Mutating a minibinder against a bacterial serpin

The target is a bacterial proteinase inhibitor I4 serpin.

Target sequence: MFIILFWSLFLFTAVRAGEDTPAFPPAGEGAVRFVLPLPSQDDESLFKLELIVGKTVRIDAQNNYSFAGKIEKEQTNGRDSTLYRVTRFGPMTGTLMAVDPDTPLVDRFVTLGGDPFFIRYNSRMPVVIYVPEGAEVRYRLWSAGPEIRMAEEG

Starting binder sequence: SKTYLVIFELDEEMNEESARKELKEYAKALKEKGIDVKFKAEKGKDQDGKDILTFSGVPKNEQ

A model of the two together, with the target as the first chain:
């Protein structure tokens, strides 16, 4: 006679993600908050996250454009509590080669200019960024190969 | 030749006077790099009907 014991489900106290805290207040007037939780990885030092902020505009597809402005890093109530902010977009800038007047316009995601904005991959904290209303926040994961090689003396 | 383009969205914080001041700083920075551009202004609207002010020009030594 076999007795099957069924174990009761363990209740875990879940921490609510995305809830407002003193470290991550709601967005102020004219801004919106984006919260990006990061999945855990086996070796997070091999990864970094590129934050990409921009707006969709209707322009030609042939030339490069960017917005003036920058992503600023803000430290809050501790060494590990970090948030990011774009206070405003500056003007859109570009250099154009001659373009036919009949060139069709398309919707393009035009980003802030300058170098890519990288942050350390840390799944213990969400990525929290505040941007002007109407802005879009995108991201890209970067991964490094694990091997580190020695340079030769020249 | 390259055309330099600078586009401002106009609102309560950015009027034509403010845009021209920012453009002046941009043009000064370009001139320090050897790029001397005389900008022309043109008013218009963006995709959402918002007022914009567009500055464009070609460097003088590329005429």
């Amino acid at each position: 006679m076999f007795i099957i014991l069924f174990w009761s489900l363990f209740l875990f106290t879940a921490v609510r993600a995305g809830e407002d805290t003193p470290a991550f207040p709601p967005a102020g007037e004219g801004a919106v908050r984006f919260v990006l939780p990061l999945p855990s990885q086996d070796d997070e030092s091999l990864f970094k996250l590129e934050l990409i902020v921009g707006k969709t505009v209707r322009i030609d597809a042939q030339n490069n454009y960017s917005f003036a402005g920058k992503i600023e890093k803000e430290q809050t109530n501790g060494r590990d509590s970090t948030l990011y902010r774009v206070t405003r977009f500056g003007p859109m800038t570009g250099t154009l080669m001659a373009v036919d007047p009949d060139t069709p316009l398309v919707d393009r995601f035009v980003t802030l200019g300058g170098d890519p904005f990288f942050i350390r991959y840390n799944s213990r904290m969400p990525v929290v960024i505040y941007v002007p209303e109407g802005a879009e926040v995108r991201y890209r994961l970067w991964s490094a190969g694990p091997e580190i090689r020695m340079a030769e003396e020249g | 030749s390259k055309t330099y383009l600078v586009i401002f969205e106009l609102d309560e914080e950015m009027n034509e006077e403010s845009a021209r001041k920012e453009l002046k700083e941009y043009a000064k920075a370009l001139k320090e790099k050897g790029i001397d551009v005389k900008f022309k202004a043109e008013k218009g609207k963006d995709q959402d009907g918002k007022d914009i002010l567009t500055f464009s020009g070609v460097p003088k030594n590329e005429q």

All structures and binding outcomes here are computer predictions, not measurements.

1. Would Leu5Phe+Met14Ala make the binder worse or better at binding? Worse, the prediction says. The binder's Leu5 makes a backbone hydrogen bond to target Gly94 and rests against Leu96, while its Met14 only grazes target Arg88. The mutant has no reliable placement; a bulky ring may fit poorly at position 5.

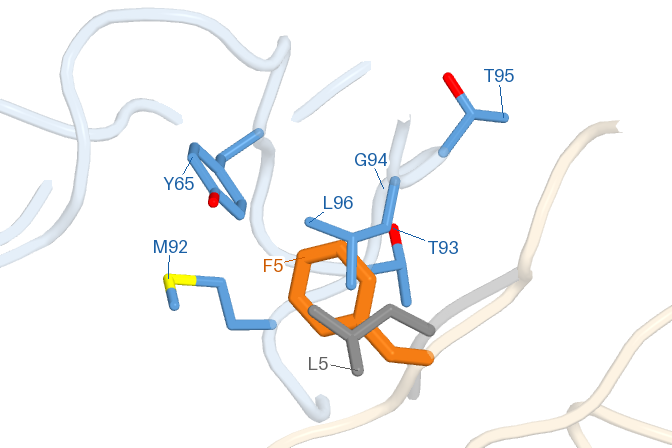
Leu5Phe near target Gly94 and Leu96, with the old side chain gray, the new one orange and target residues blue. Dashes in these pictures mark polar contacts in a single prediction; a bond that most other predictions lack is treated as absent in the text.

2. Could Tyr4Thr+Phe8Trp boost affinity? No, it likely reduces it. The binder's Tyr4 lies against target Thr95, and its Phe8 against Pro91. Shrinking one ring to threonine and enlarging the other may spoil that fit, and the mutant's position becomes uncertain.

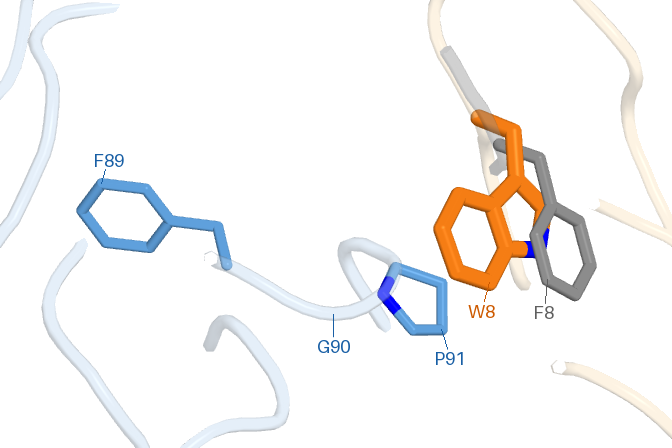
Phe8Trp near target Phe89, Gly90 and Pro91.

3. After Lys2Tyr+Leu5Asn, how well does the binder bind? Probably less well, with no dependable bound structure. The binder's Lys2 normally lies along target Thr95 and Met97. Polar asparagine at position 5 may be a poor partner for target Leu96, though the tyrosine could also be responsible.

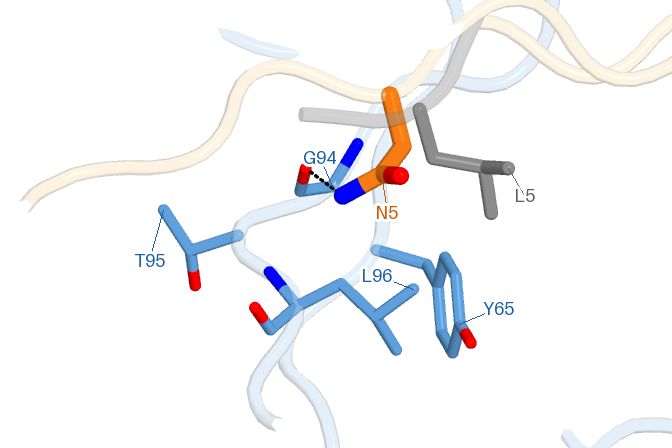
Leu5Asn near target Tyr65, Gly94 and Leu96.

4. Does Tyr4His+Ile7Lys hurt or help binding? It is predicted to help, and this mutant becomes the parent sequence. Histidine keeps the contact with target Thr95. Lysine, whose long stem is nonpolar, keeps both the packing and the backbone hydrogen bond with target Met92. These unchanged contacts leave the gain unexplained.

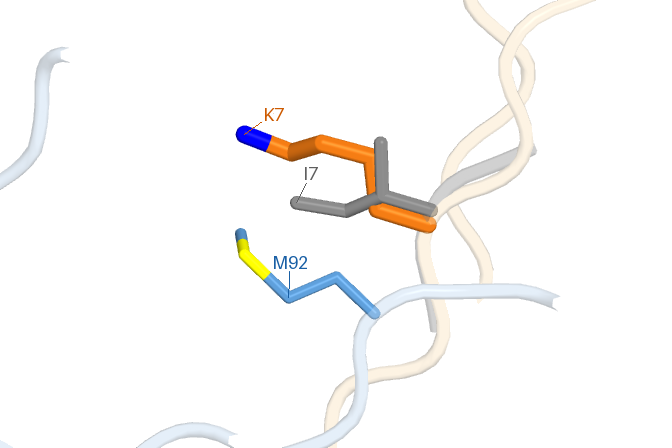
Ile7Lys beside target Met92.

5. Does Lys2Glu+Glu13Tyr hurt binding? No, predicted binding is essentially unchanged, and the parent sequence stays. The binder's Glu2 still lies against target Thr95 and Met97 and adds a hydrogen bond to Thr95. Its Tyr13 reaches target Arg88, where glutamate had no steady contact. Extra contacts need not bring a gain.

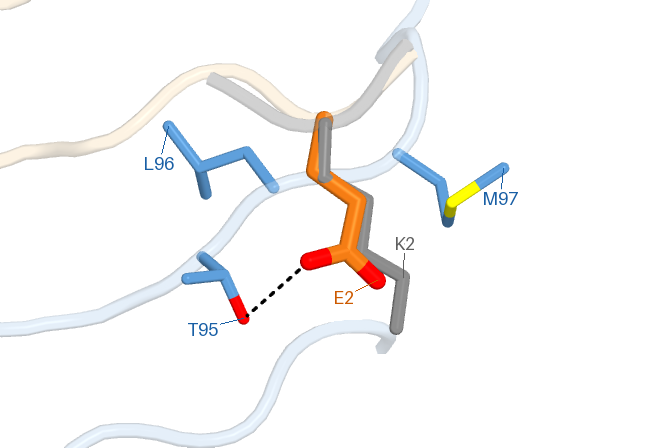
Lys2Glu near target Thr95, Leu96 and Met97.

6. Would Val6Ile+Asp51Pro make binding worse or better? Better, as modelled, and both mutations are kept. Like valine, isoleucine is a branched residue suited to strands, and its extra carbon may fit more snugly against the same target Pro91 and Thr93. Binder position 51 has no lasting target contact either way, but proline could contribute through the fold.

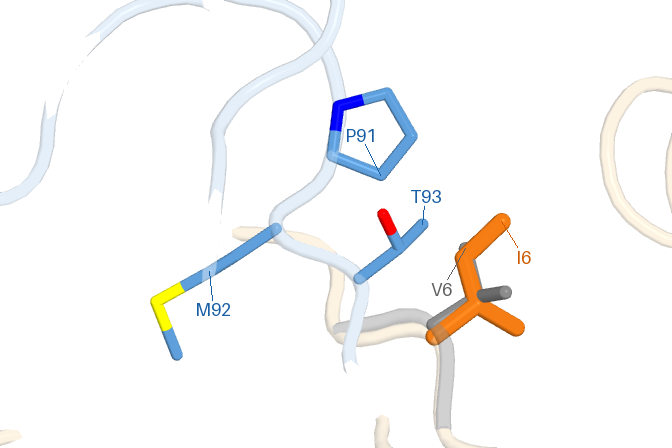
Val6Ile near target Pro91, Met92 and Thr93.

7. Could Thr3Ile+Leu5Glu+Ile6Val boost affinity? No, it likely reduces it greatly, and no convincing complex emerges. All three sit in the binder's first strand, where Thr3 and Leu5 hydrogen-bond to the target backbone at Leu96 and Gly94. Glutamate would put a charge beside nonpolar target Leu96, a plausible cost, while valine trims the side chain facing Pro91 and Thr93.

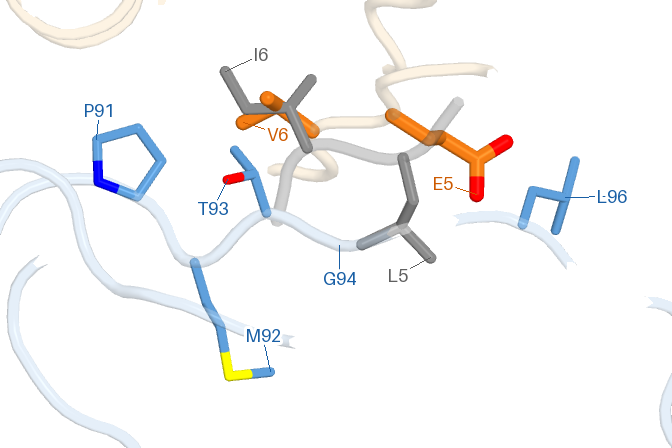
Leu5Glu and Ile6Val near target Pro91, Thr93 and Leu96.

8. After Tyr26His+Gln47Met, how well does the binder bind? Probably less well than the parent sequence. Tyr26, on the binder's first helix, presses against target Thr93, which the smaller histidine hardly reaches. Methionine keeps the loop's contact with target Arg58 and adds Leu105, apparently without making up for the lost packing or glutamine's polar tip.

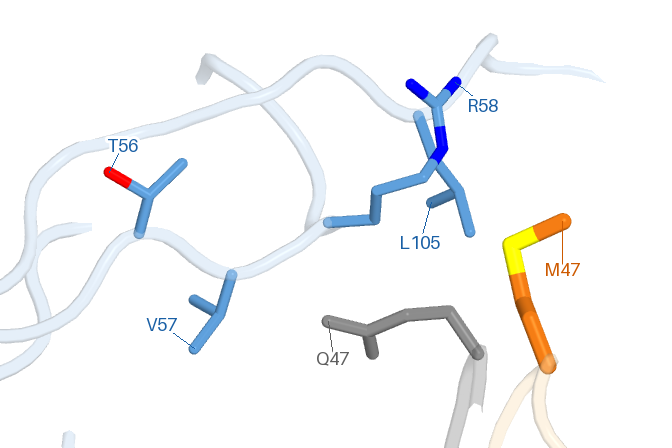
Gln47Met near target Arg58 and Leu105.

9. Does Lys2Phe+Glu13Asp hurt or help binding? It is predicted to hurt badly, leaving the binder's position unresolved. In the current parent sequence, Glu13 forms a salt bridge with target Arg88, which shorter aspartate may struggle to reach. A rigid ring may also follow target Thr95 and Met97 less easily than lysine does.

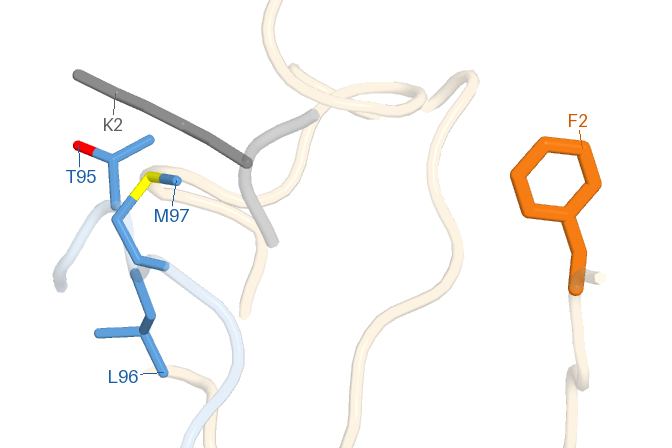
Lys2Phe, overlaid on the parent sequence's pose, near target Thr95 and Met97.

10. Does Lys2Arg+Met14Gln hurt binding? No, it is expected to help, and this mutant is the new parent sequence. Arginine preserves a long, positive side chain against target Thr95, although the Met97 contact drops out here. Glutamine, like methionine, only brushes target Arg88. No added contact accounts for the improvement.

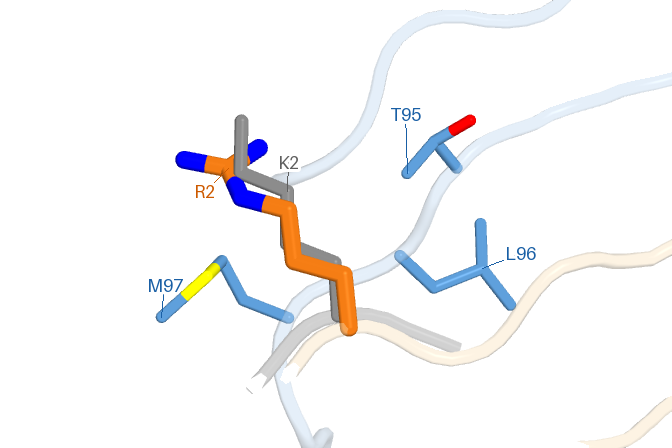
Lys2Arg near target Thr95, Leu96 and Met97.

11. Would Lys7His+Glu9Asp+Gln47Ile make binding worse or better? Much worse, by prediction, with no trustworthy placement. In the parent sequence, Lys7 pairs with target Met92, Glu9 forms a salt bridge with target Lys55, and Gln47 lies against target Arg58. Aspartate keeps the charge but may lack the reach, though any of the three could be at fault.

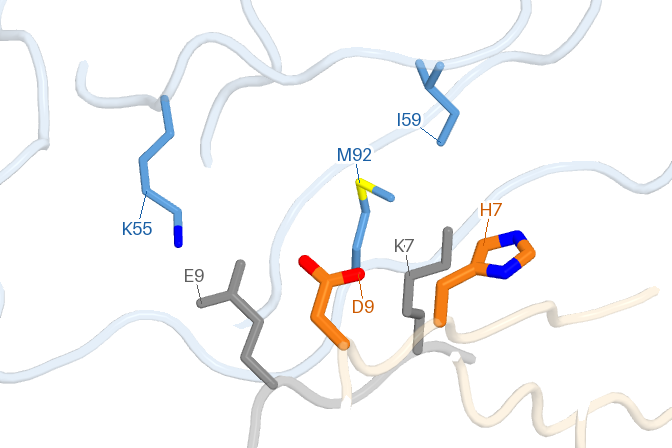
Lys7His and Glu9Asp near target Lys55, Ile59 and Met92.

12. Could Glu13Gln+Glu17Lys+Ile52Thr boost affinity? Yes, it likely does, and all three are carried forward. The binder's Glu13 now only skims target Arg88, as does glutamine, so that earlier salt bridge seems dispensable. Binder positions 17 and 52 make no steady target contact before or after. Overall charge or folding may matter, but the contacts offer no explanation.

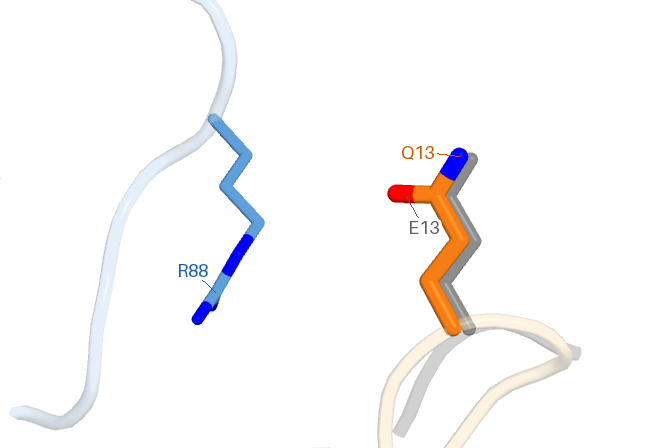
Glu13Gln beside target Arg88.

13. After Arg2Met+Lys7Arg+Glu22Met, how well does the binder bind? Probably less well. The binder's Met2 adds target Leu96 to its contacts with Thr95 and Met97, and its Arg7 gains packing against target Met92. On the helix, however, Met22 trades a salt bridge with target Arg88 for contact with Pro91. That lost charge pair may outweigh the added packing.

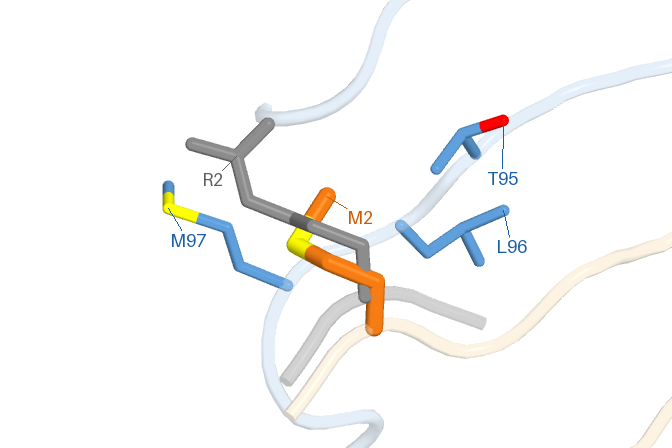
Arg2Met near target Thr95, Leu96 and Met97.

14. Does Val37Ile+Val58Ile hurt or help binding? Neither, in the prediction, so the parent sequence stands. Both are conservative changes in binder loops that have no persistent target contact at these positions with either side chain.

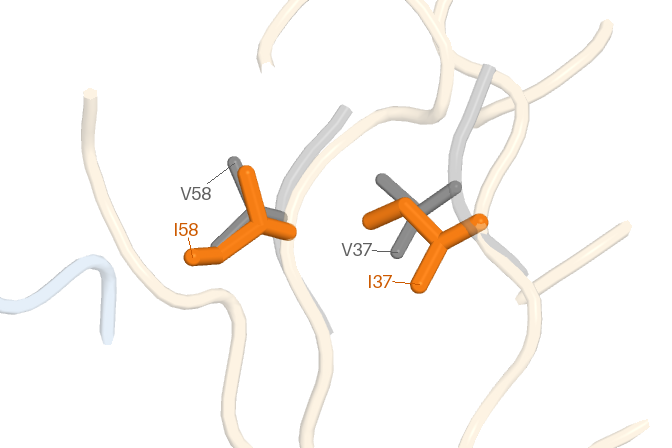
Val37Ile and Val58Ile, with no target residue close enough to draw.

15. Does Arg2Tyr+Glu22Leu hurt binding? Yes, predicted binding falls sharply, and the mutant cannot be placed with confidence. Leucine cannot reproduce the salt bridge between binder Glu22 and target Arg88. Tyrosine also brings a ring to target Thr95 and Met97, and both kinds of change have appeared in earlier setbacks.

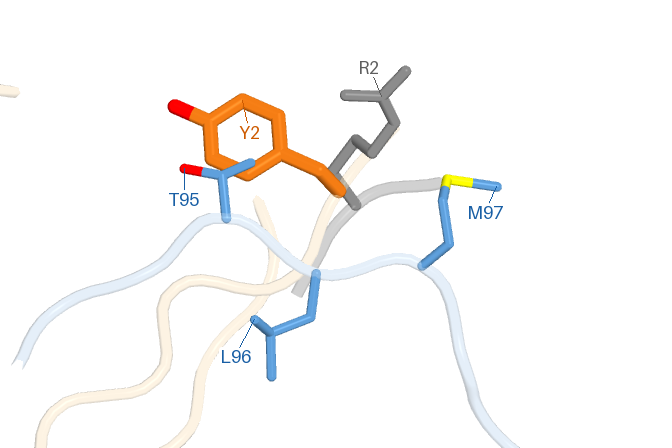
Arg2Tyr, overlaid on the parent sequence's pose, near target Thr95 and Met97.

16. Would Ser1Gln+His4Tyr+Lys7Ile make binding worse or better? Far worse, as computed. Gln1 only grazes target Leu96 and Met97, Tyr4 meets Thr95 more fully than histidine does, and Ile7 keeps the backbone bond to Met92. Elsewhere, the binder's Arg2 loses target Thr95 and its Glu9 loses the Lys55 salt bridge. Restoring the starting residues at 4 and 7, or changing the tip, may shift the strand.

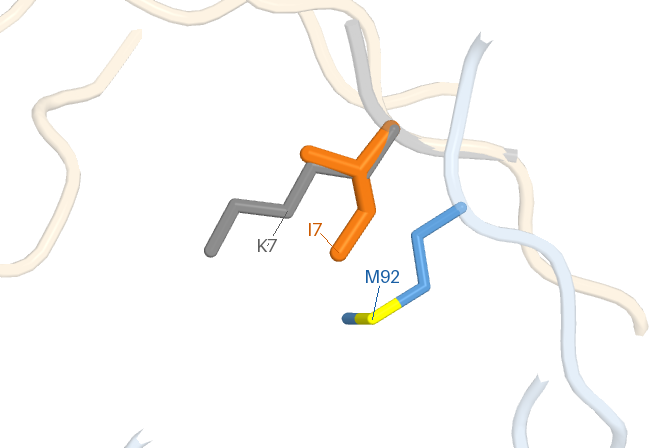
Lys7Ile beside target Met92.

17. Could Arg2Asn+Thr3Tyr boost affinity? No, it likely reduces it severely. The binder's Tyr3 keeps the backbone bond to target Leu96 and adds packing there. Short Asn2, however, gives up arginine's contacts with target Thr95 and Met97 and scarcely reaches Leu96, suggesting that length matters at this position.

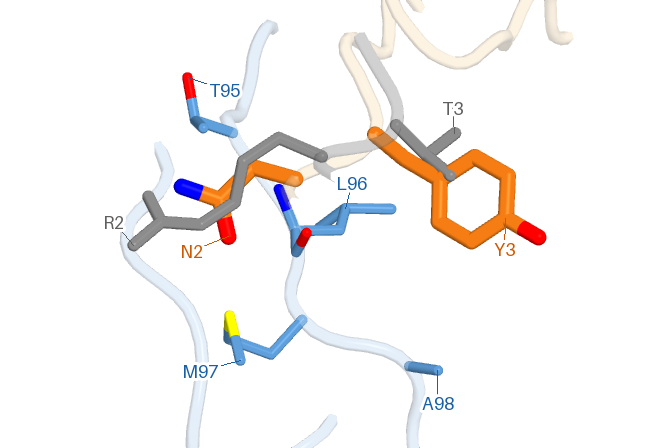
Arg2Asn and Thr3Tyr near target Thr95, Leu96 and Met97.

18. After Glu9Ile+Tyr26Arg, how well does the binder bind? Probably much less well, with no reliable bound arrangement. Isoleucine removes the charge that pairs with target Lys55, and arginine replaces the ring resting on target Thr93. Either loss could account for the drop.

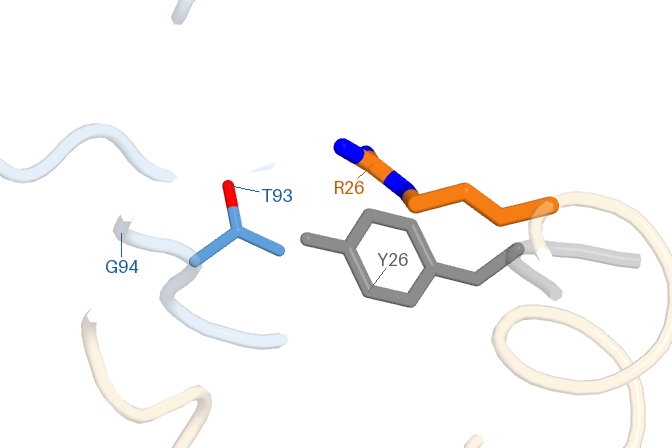
Tyr26Arg, overlaid on the parent sequence's pose, near target Thr93 and Gly94.

The best design is mutant 12, which carries Lys2Arg+Tyr4His+Val6Ile+Ile7Lys+Glu13Gln+Met14Gln+Glu17Lys+Asp51Pro+Ile52Thr. It is predicted to bind far better than the start, through a confidently modelled interface.

Final binder sequence: SRTHLIKFELDEQQNEKSARKELKEYAKALKEKGIDVKFKAEKGKDQDGKPTLTFSGVPKNEQ

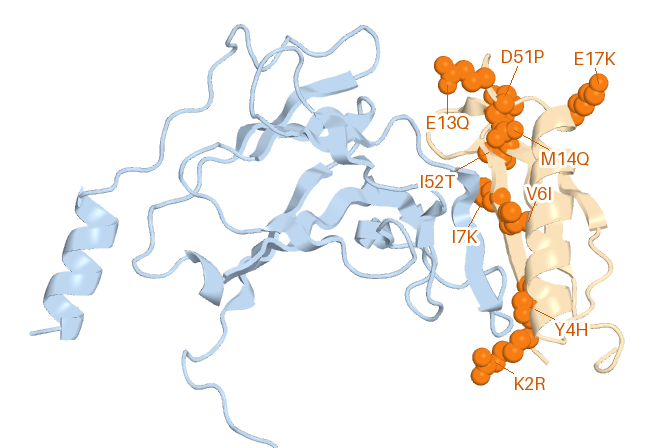
The whole final complex, with the target pale blue, the binder pale orange and side chains that differ from the start as orange spheres.

For this target, the predictions favor a binder strand whose positions 3, 5 and 7 make backbone hydrogen bonds to target Leu96, Gly94 and Met92. Along it, they favor leucine at 5 against target Leu96, isoleucine at 6 against Pro91 and Thr93, phenylalanine at 8 against Pro91, and histidine at 4 together with lysine at 7. Binder position 2 appears to suit a long, charged side chain over target Thr95 and Met97. Around the strand, they favor glutamates at 9 and 22 for target Lys55 and Arg88, tyrosine at 26 for Thr93, and glutamine at 47, which lies against target Arg58 and hydrogen-bonds to its backbone.

The predictions disfavor rings or a short side chain at 2, replacing Leu5 or Tyr26, shortening or neutralizing Glu9, and neutralizing Glu22. Because every mutant combines changes, these preferences for individual positions remain inferences.